# Tuning a nanobody against a cytochrome c domain-containing protein

The target is a cytochrome c domain-containing protein from Campylobacterales.

Target sequence: MRTFYATVALTLLTASSMLNAATYKGQKIYIETCKECHGGGQALAASKKQRIWAKMMDNQGEKLAQIHLNSKKADASWPYFNSKTYTKNAKHLEDFLVEYAADSGNVPACN

Starting nanobody, numbered sequentially along the chain: EVQLVESGGGVVQPGGSLRLSCVASRIISSNNPMAWYRQTPGNQRDWLATINGGGDTKYADSVKGRFTVSRDNAKNTVYLQMNSLRPEDTALYYCRDFLNGYWGQGTLVTVSS

The predicted pose of the binder on its target:
């Protein structure tokens, strides 16, 4: 077998490991800021397709913020969605949601 | 494109009041949340208050009880009434439109003894 195939296989494994590390940060953010109202994050992520999550999280998560800020029931979340912490972390949250989306091929755990 | 113009800033003594206005160049959707922020030199913008399309409001702890946000959708305007002003309230004040992430250019409030 050519050395090229071995290098490609190692690169794919490395990329997968890096993606898992990136989604861990988004899952931690979810647990700290979202889980109280929404429950298990992987189950919530599985409720929508990857394209829908990506669209909602565009422009530093603007649509998700708008949805929460228009909800009186969610008013406890308003300091967060108005904060720079949210806009800085929106991509990490997106990575987690997309990783466990309905069409991702991943099966949600109980968390 | 929506442009936001803040006004009503100025110099005021401690304990005084000011009313800021934020006028949008187009009709703001009645469902669009609007917010006020402020910024001091060398710092990030701090959130102060948000008003949503239904008129619900929430305030940062640092201004709760002293500042009031309101809106007049017929005039495409959001207001910030600031009472019991303190020197620490000296800042450049911005309004924000959550549709497309627009910001105004700011209005300066100086609270000096």
């Amino acid at each position: 077998m050519r050395t090229f195939y071995a290098t490609v296989a190692l690169t794919l494994l490395t990329a997968s490991s890096m993606l898992n590390a990136a989604t861990y940060k988004g899952q931690k953010i979810y647990i700290e800021t979202c889980k109280e109202c929404h429950g298990g994050g992987q189950a919530l992520a599985a409720s929508k397709k990857q394209r829908i999550w990506a669209k909602m999280m565009d422009n530093q998560g603007e649509k998700l913020a708008q949805i929460h800020l228009n909800s009186k029931k969610a008013d406890a979340s308003w300091p967060y969605f108005n904060s720079k912490t949210y806009t800085k972390n929106a991509k990490h949250l997106e990575d987690f949601l997309v990783e466990y989306a309905a069409d991702s091929g991943n099966v949600p755990a109980c968390n | 494109e929506v442009q936001l113009v803040e006004s009503g800033g100025g110099v005021v003594q401690p304990g005084g009041s000011l009313r800021l206005s934020c006028v949008a160049s187009r009709i703001i959707s009645s469902n669009n949340p609007m917010a006020w922020y402020r910024q001091t030199p060398g710092n990030q913008r701090d959130w102060l208050a948000t008003i949503n399309g239904g008129g619900d409001t929430k305030y940062a702890d640092s201004v709760k009880g002293r500042f009031t946000v309101s809106r007049d959708n017929a005039k495409n305007t959001v207001y910030l009434q600031m009472n019991s002003l303190r020197p620490e309230d000296t800042a450049l004040y911005y309004c924000r439109d959550f549709l497309n992430g627009y910001w105004g250019q700011g209005t300066l409030v100086t609270v000096s003894s």

All structures and binding effects here come from computation, not experiment.

## 1. K58L and G101Y

The K58L, G101Y mutant is predicted to bind worse than its parent, the starting nanobody. In CDR2, leucine still lies against target D75, W78 and P79, but offers the aspartate no positive charge. In CDR3, tyrosine reaches target Q60 and gives up the glycine's backbone hydrogen bond to target E62. Framework W47 also loses its hydrogen bond to target N82. Either substitution could be responsible.

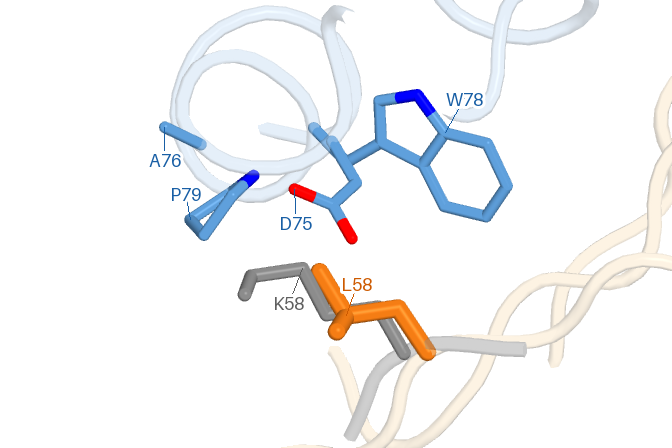
K58L beside target D75, A76, W78 and P79, with the old side chain gray, the new one orange and target residues blue. Dashes in these pictures mark polar contacts in a single prediction; the description keeps to bonds found in a majority of the models.

## 2. T50S

T50S is strongly disfavored by the calculation. The CDR2 threonine rests on target W78 and hydrogen-bonds to target N82, whereas the mutant cannot be placed reliably. Serine keeps the hydroxyl, so the missing methyl probably matters, for packing or for orienting that hydroxyl.

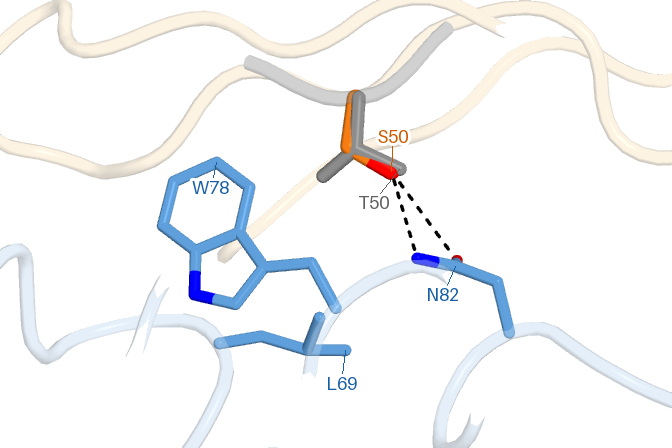
T50S with target L69, W78 and N82.

## 3. L99P

L99P is predicted to stabilize the complex and becomes the parent. The CDR3 leucine only grazes target E62 and Q66; proline settles against both, and its backbone hydrogen-bonds to target N59. Binder N32 also gains a hydrogen bond to target Q66, and binder F98 meets target E62. Proline's restricted backbone may suit this loop shape.

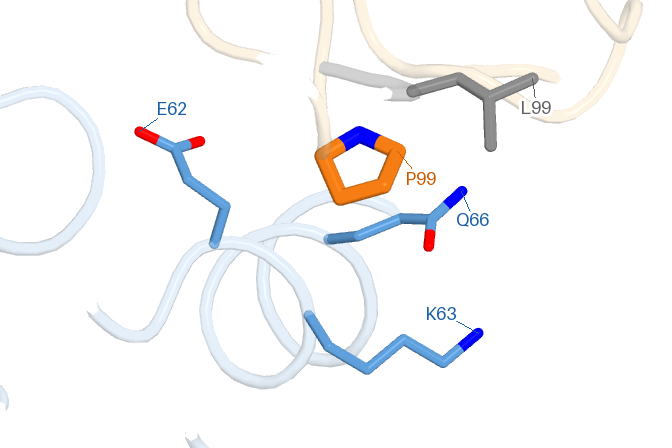
L99P with target E62, K63 and Q66.

## 4. P33L

With P33L, the nanobody is predicted to bind far worse. The CDR1 proline sits against the helical target residues Q66, L69 and N70, and the mutant has no dependable binding mode. A longer side chain on a freer backbone may fit this surface poorly.

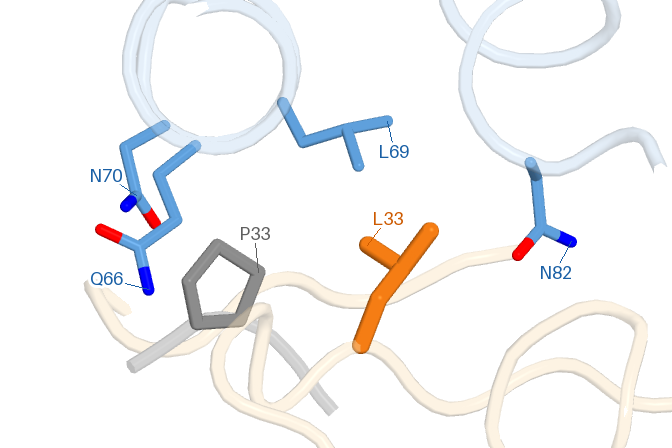
P33L with target Q66, L69, N70 and N82.

## 5. T57F and D97S

The calculation favors T57F with D97S, and both are carried forward. In CDR2, phenylalanine merely brushes target K72 and W78, as threonine does. In CDR3, the aspartate has no steady contact, and serine just reaches target E62. Binder N31 gains a backbone hydrogen bond to target Q66, while binder N32, N52 and G53 lose contacts. These changes do not explain the gain, though removing a negative charge near target E62 may help.

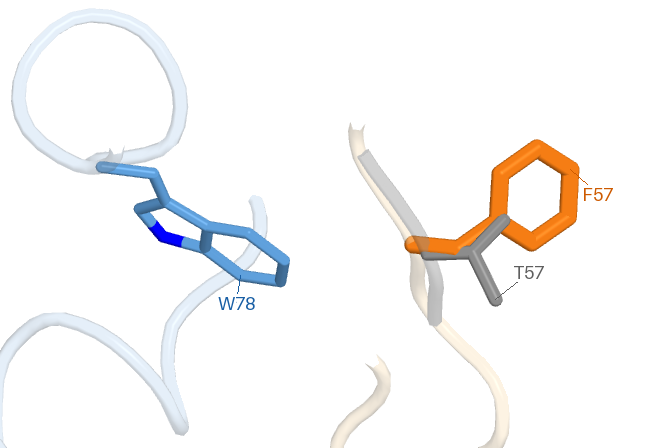
T57F beside target W78.

## 6. T50M and K58Y

Together, T50M and K58Y are predicted to destabilize the complex severely. Methionine touches target L69 and W78 but lacks the threonine's hydrogen bond to target N82, and framework Y37 loses a hydrogen bond to that asparagine too. The new tyrosine keeps target W78 and P79 but leaves D75. Both substitutions seem to sacrifice polar interactions, and their costs cannot be separated.

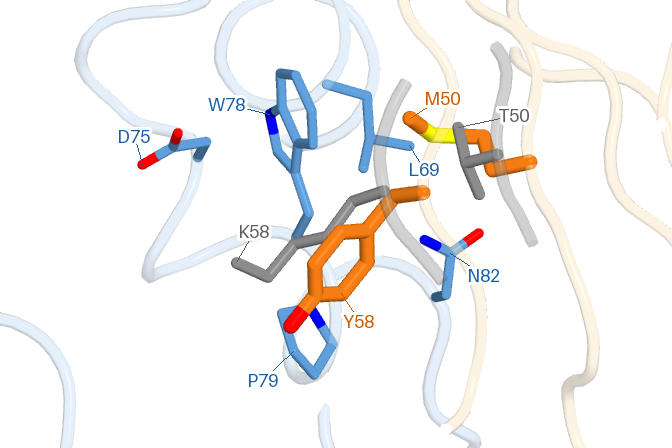
T50M and K58Y with target L69, D75, W78, P79 and N82.

## 7. F98M

F98M is disfavored by the calculation. The CDR3 phenylalanine spans target A65, L69 and N82, while methionine here reaches only L69. Binder W47 loses its hydrogen bond to target N82, and binder R96 its salt bridge to target E62. In this parent, a flexible chain apparently covers the patch less well than the ring.

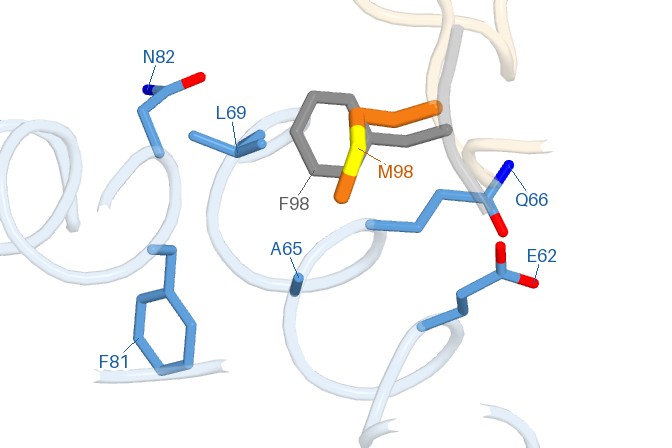
F98M with target E62, A65, Q66, L69, F81 and N82.

## 8. P33L and G53N

Pairing P33L with G53N gives a mutant predicted to bind much worse. Leucine retains target Q66 and L69 but not N70, and binder N31 loses its backbone hydrogen bond to N70. In CDR2, N53 makes a backbone hydrogen bond to target N70, which glycine hardly touches. That fails to rescue a leucine already costly on its own.

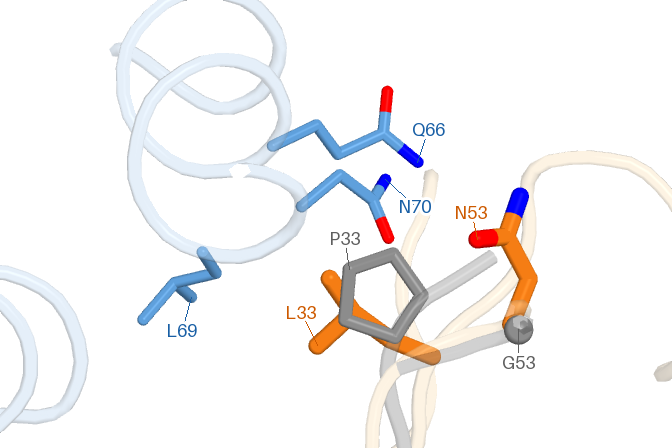
P33L and G53N with target Q66, L69 and N70.

## 9. N100W

N100W leaves predicted binding essentially unchanged, so the parent stays. The CDR3 asparagine skims target N59 and E62, and tryptophan skims only E62, while binder F98 slips off target N82. The large ring seems to find little to hold in this setting.

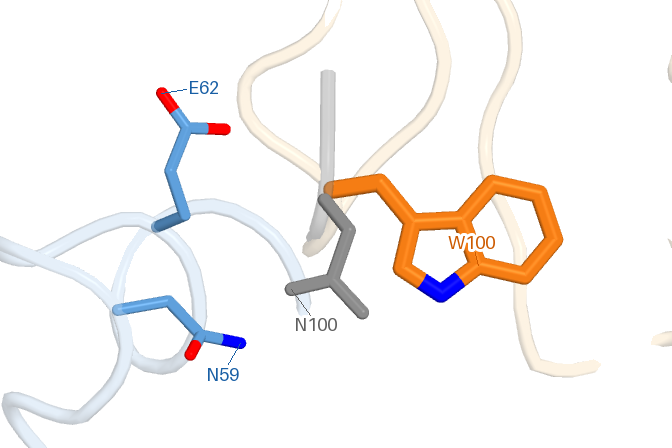
N100W beside target N59 and E62.

## 10. N52D and P99N

The calculation heavily disfavors N52D with P99N, and no reliable arrangement emerges. In the parent, N52 of CDR2 hydrogen-bonds to the backbone of target L69 and leans on target N70, while binder P99 engages target N59, E62 and Q66. Aspartate cannot donate a hydrogen bond to a backbone carbonyl, a plausible cause, but losing the proline may contribute.

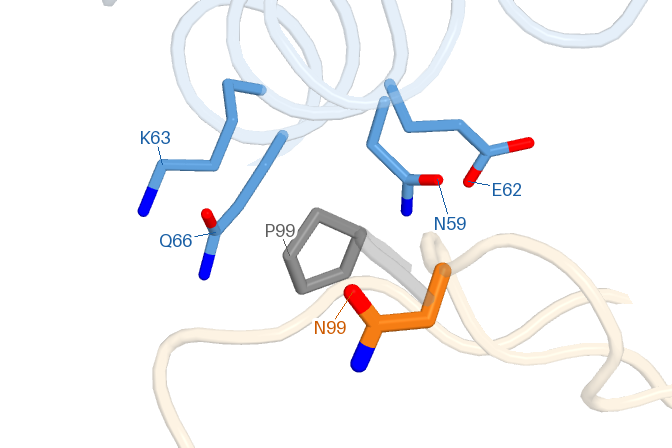
P99N, laid onto the parent's pose, with target N59, E62, K63 and Q66.

## 11. D56N and F98A

D56N combined with F98A is predicted to bind far worse. Either residue at CDR2 position 56 contacts target K72, though asparagine lacks the complementary charge. Alanine scarcely reaches target L69 and N82, and binder N31 and P33 lose contacts with target Q66. The gap left by the ring is a likely culprit, with the lost charge possibly adding to it.

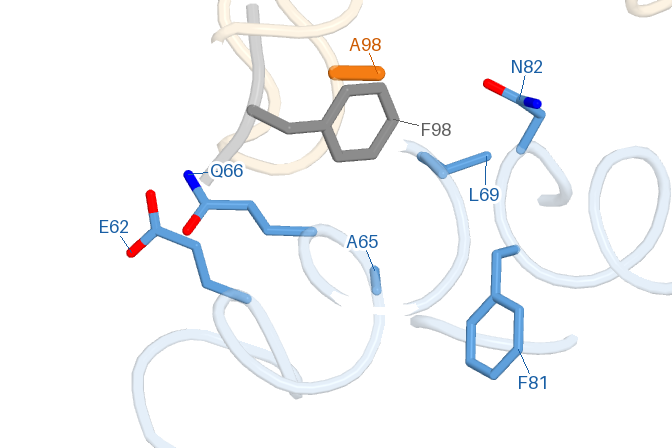
F98A with target E62, A65, Q66, L69, F81 and N82.

## 12. F57T and K58A

The reversion F57T, together with K58A, is predicted to destabilize the complex. Binder position 57 is marginal to the interface either way. Alanine keeps target W78 but falls short of D75 and P79, which points to the lysine's removal without isolating it.

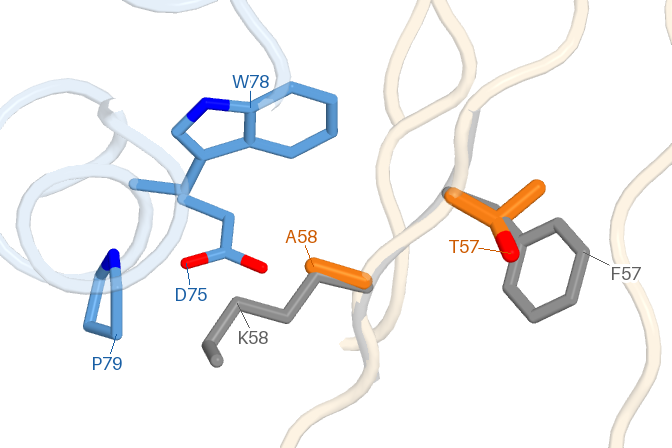
K58A and F57T with target D75, W78 and P79.

## 13. K58I

K58I alone is predicted to bind worse. Isoleucine contacts target D75 and W78 but misses P79. Lysine probably suits this spot because its long aliphatic stem can lie along the tryptophan and proline while its amine complements the aspartate.

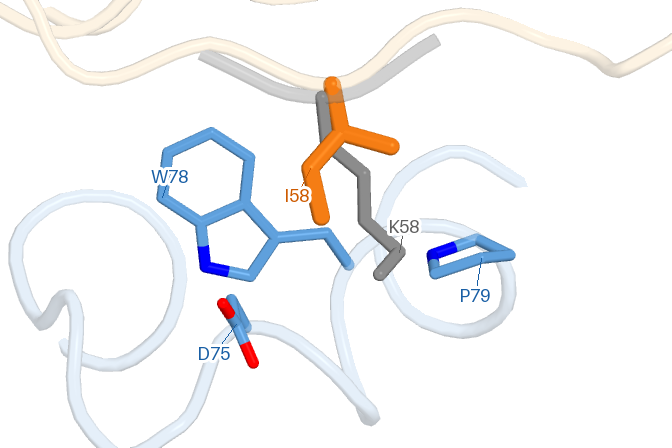
K58I with target D75, W78 and P79.

## 14. P99L

The calculation is roughly indifferent to the reversion P99L, and proline is retained. Leucine again only grazes target E62 and Q66, with no hydrogen bond to target N59. However, the backbones of binder F98 and N100 gain hydrogen bonds to target Q66 and E62, respectively, perhaps in compensation. Proline's earlier advantage appears to depend on the surrounding sequence.

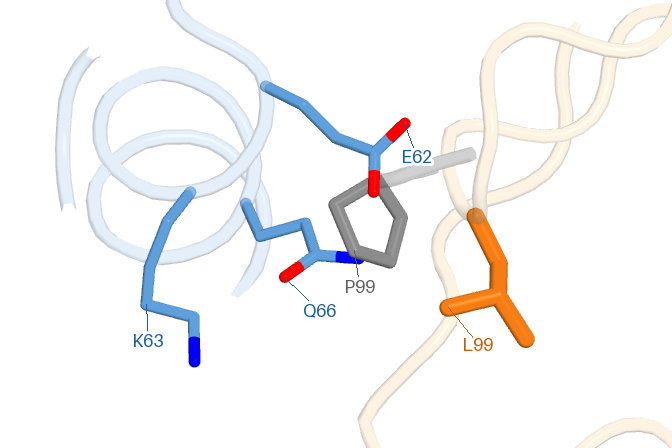
P99L with target E62, K63 and Q66.

## 15. P33Q and P99S

P33Q with P99S is predicted to destabilize the complex greatly. The parent's prolines both touch target Q66, and without them the nanobody finds no convincing placement. Since position 99 tolerates leucine and position 33 does not, the CDR1 substitution is the likelier cause.

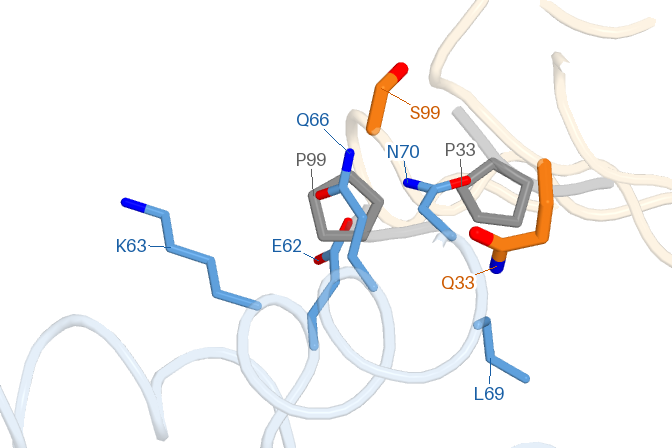
P33Q and P99S with target E62, K63, Q66, L69 and N70.

## 16. F98V

The F98V mutant is disfavored by the calculation. Valine holds target L69 but loses A65 and N82, presumably because it is too short. As with F98M, the hydrogen bond from binder W47 to target N82 and the salt bridge from binder R96 to target E62 disappear.

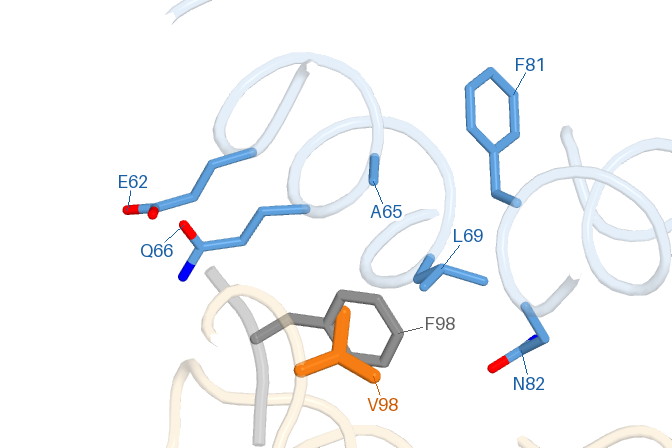
F98V with target E62, A65, Q66, L69, F81 and N82.

## 17. F98M and N100W

F98M and N100W together are predicted to bind better, and both are kept. Methionine leaves the phenylalanine's contacts with target L69 and N82 to lie against E62, A65 and Q66. Where asparagine is peripheral, W100 makes backbone hydrogen bonds to target N59 and E62 and packs against target E62, A65, Y86 and T87. Binder P33 and W47 give up some contacts.

In this same parent, F98M alone is disfavored and N100W alone is neutral, so the gain belongs to the pair. The flexible methionine may let CDR3 shift enough to seat the tryptophan.

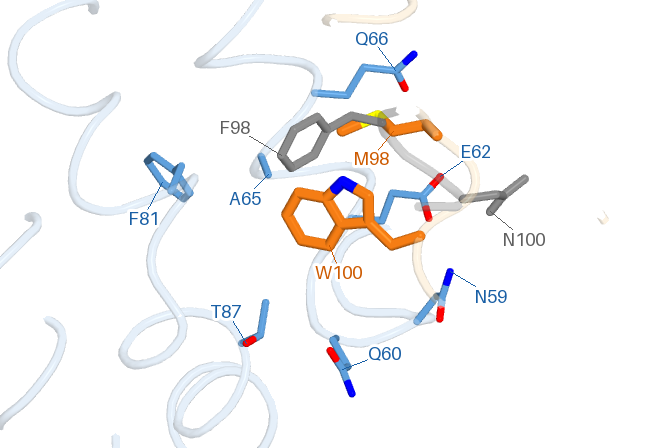
N100W and F98M with target N59, Q60, E62, A65, Q66, F81 and T87.

## The final design and what the target wants

The best design carries T57F, D97S, F98M, L99P and N100W. It has a confidently modelled interface and is predicted to bind far better than the starting nanobody.

Final sequence: EVQLVESGGGVVQPGGSLRLSCVASRIISSNNPMAWYRQTPGNQRDWLATINGGGDFKYADSVKGRFTVSRDNAKNTVYLQMNSLRPEDTALYYCRSMPWGYWGQGTLVTVSS

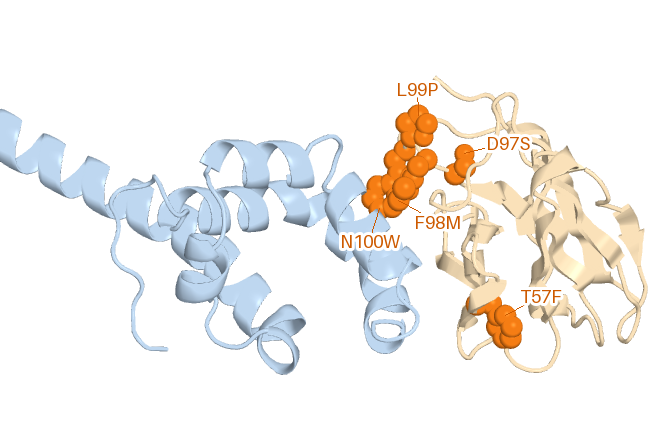
The whole final complex, with the target pale blue, the binder pale orange and the side chains that differ from the start as orange spheres.

The predictions favor keeping the main CDR1 and CDR2 contacts. Against target Q66, L69 and N70, that means a compact proline at binder position 33, backbone hydrogen bonds from N31, and probably an amide donor at 52. Target W78 and N82 are best served by threonine at 50, with its methyl and hydroxyl, while framework Y37 and W47 also surround N82. Target D75, W78 and P79 suit a long, positively charged lysine at 58.

In CDR3, the predictions favor flexible methionine at 98 paired with a large tryptophan at 100, covering target E62 and A65 and reaching Y86 and T87. Proline at 99 helps in some settings, and F57 and S97 are supported as a pair. The predictions argue against replacing P33, shrinking or enlarging T50, putting a neutral side chain at 58, or removing the ring at 98 without tryptophan at 100.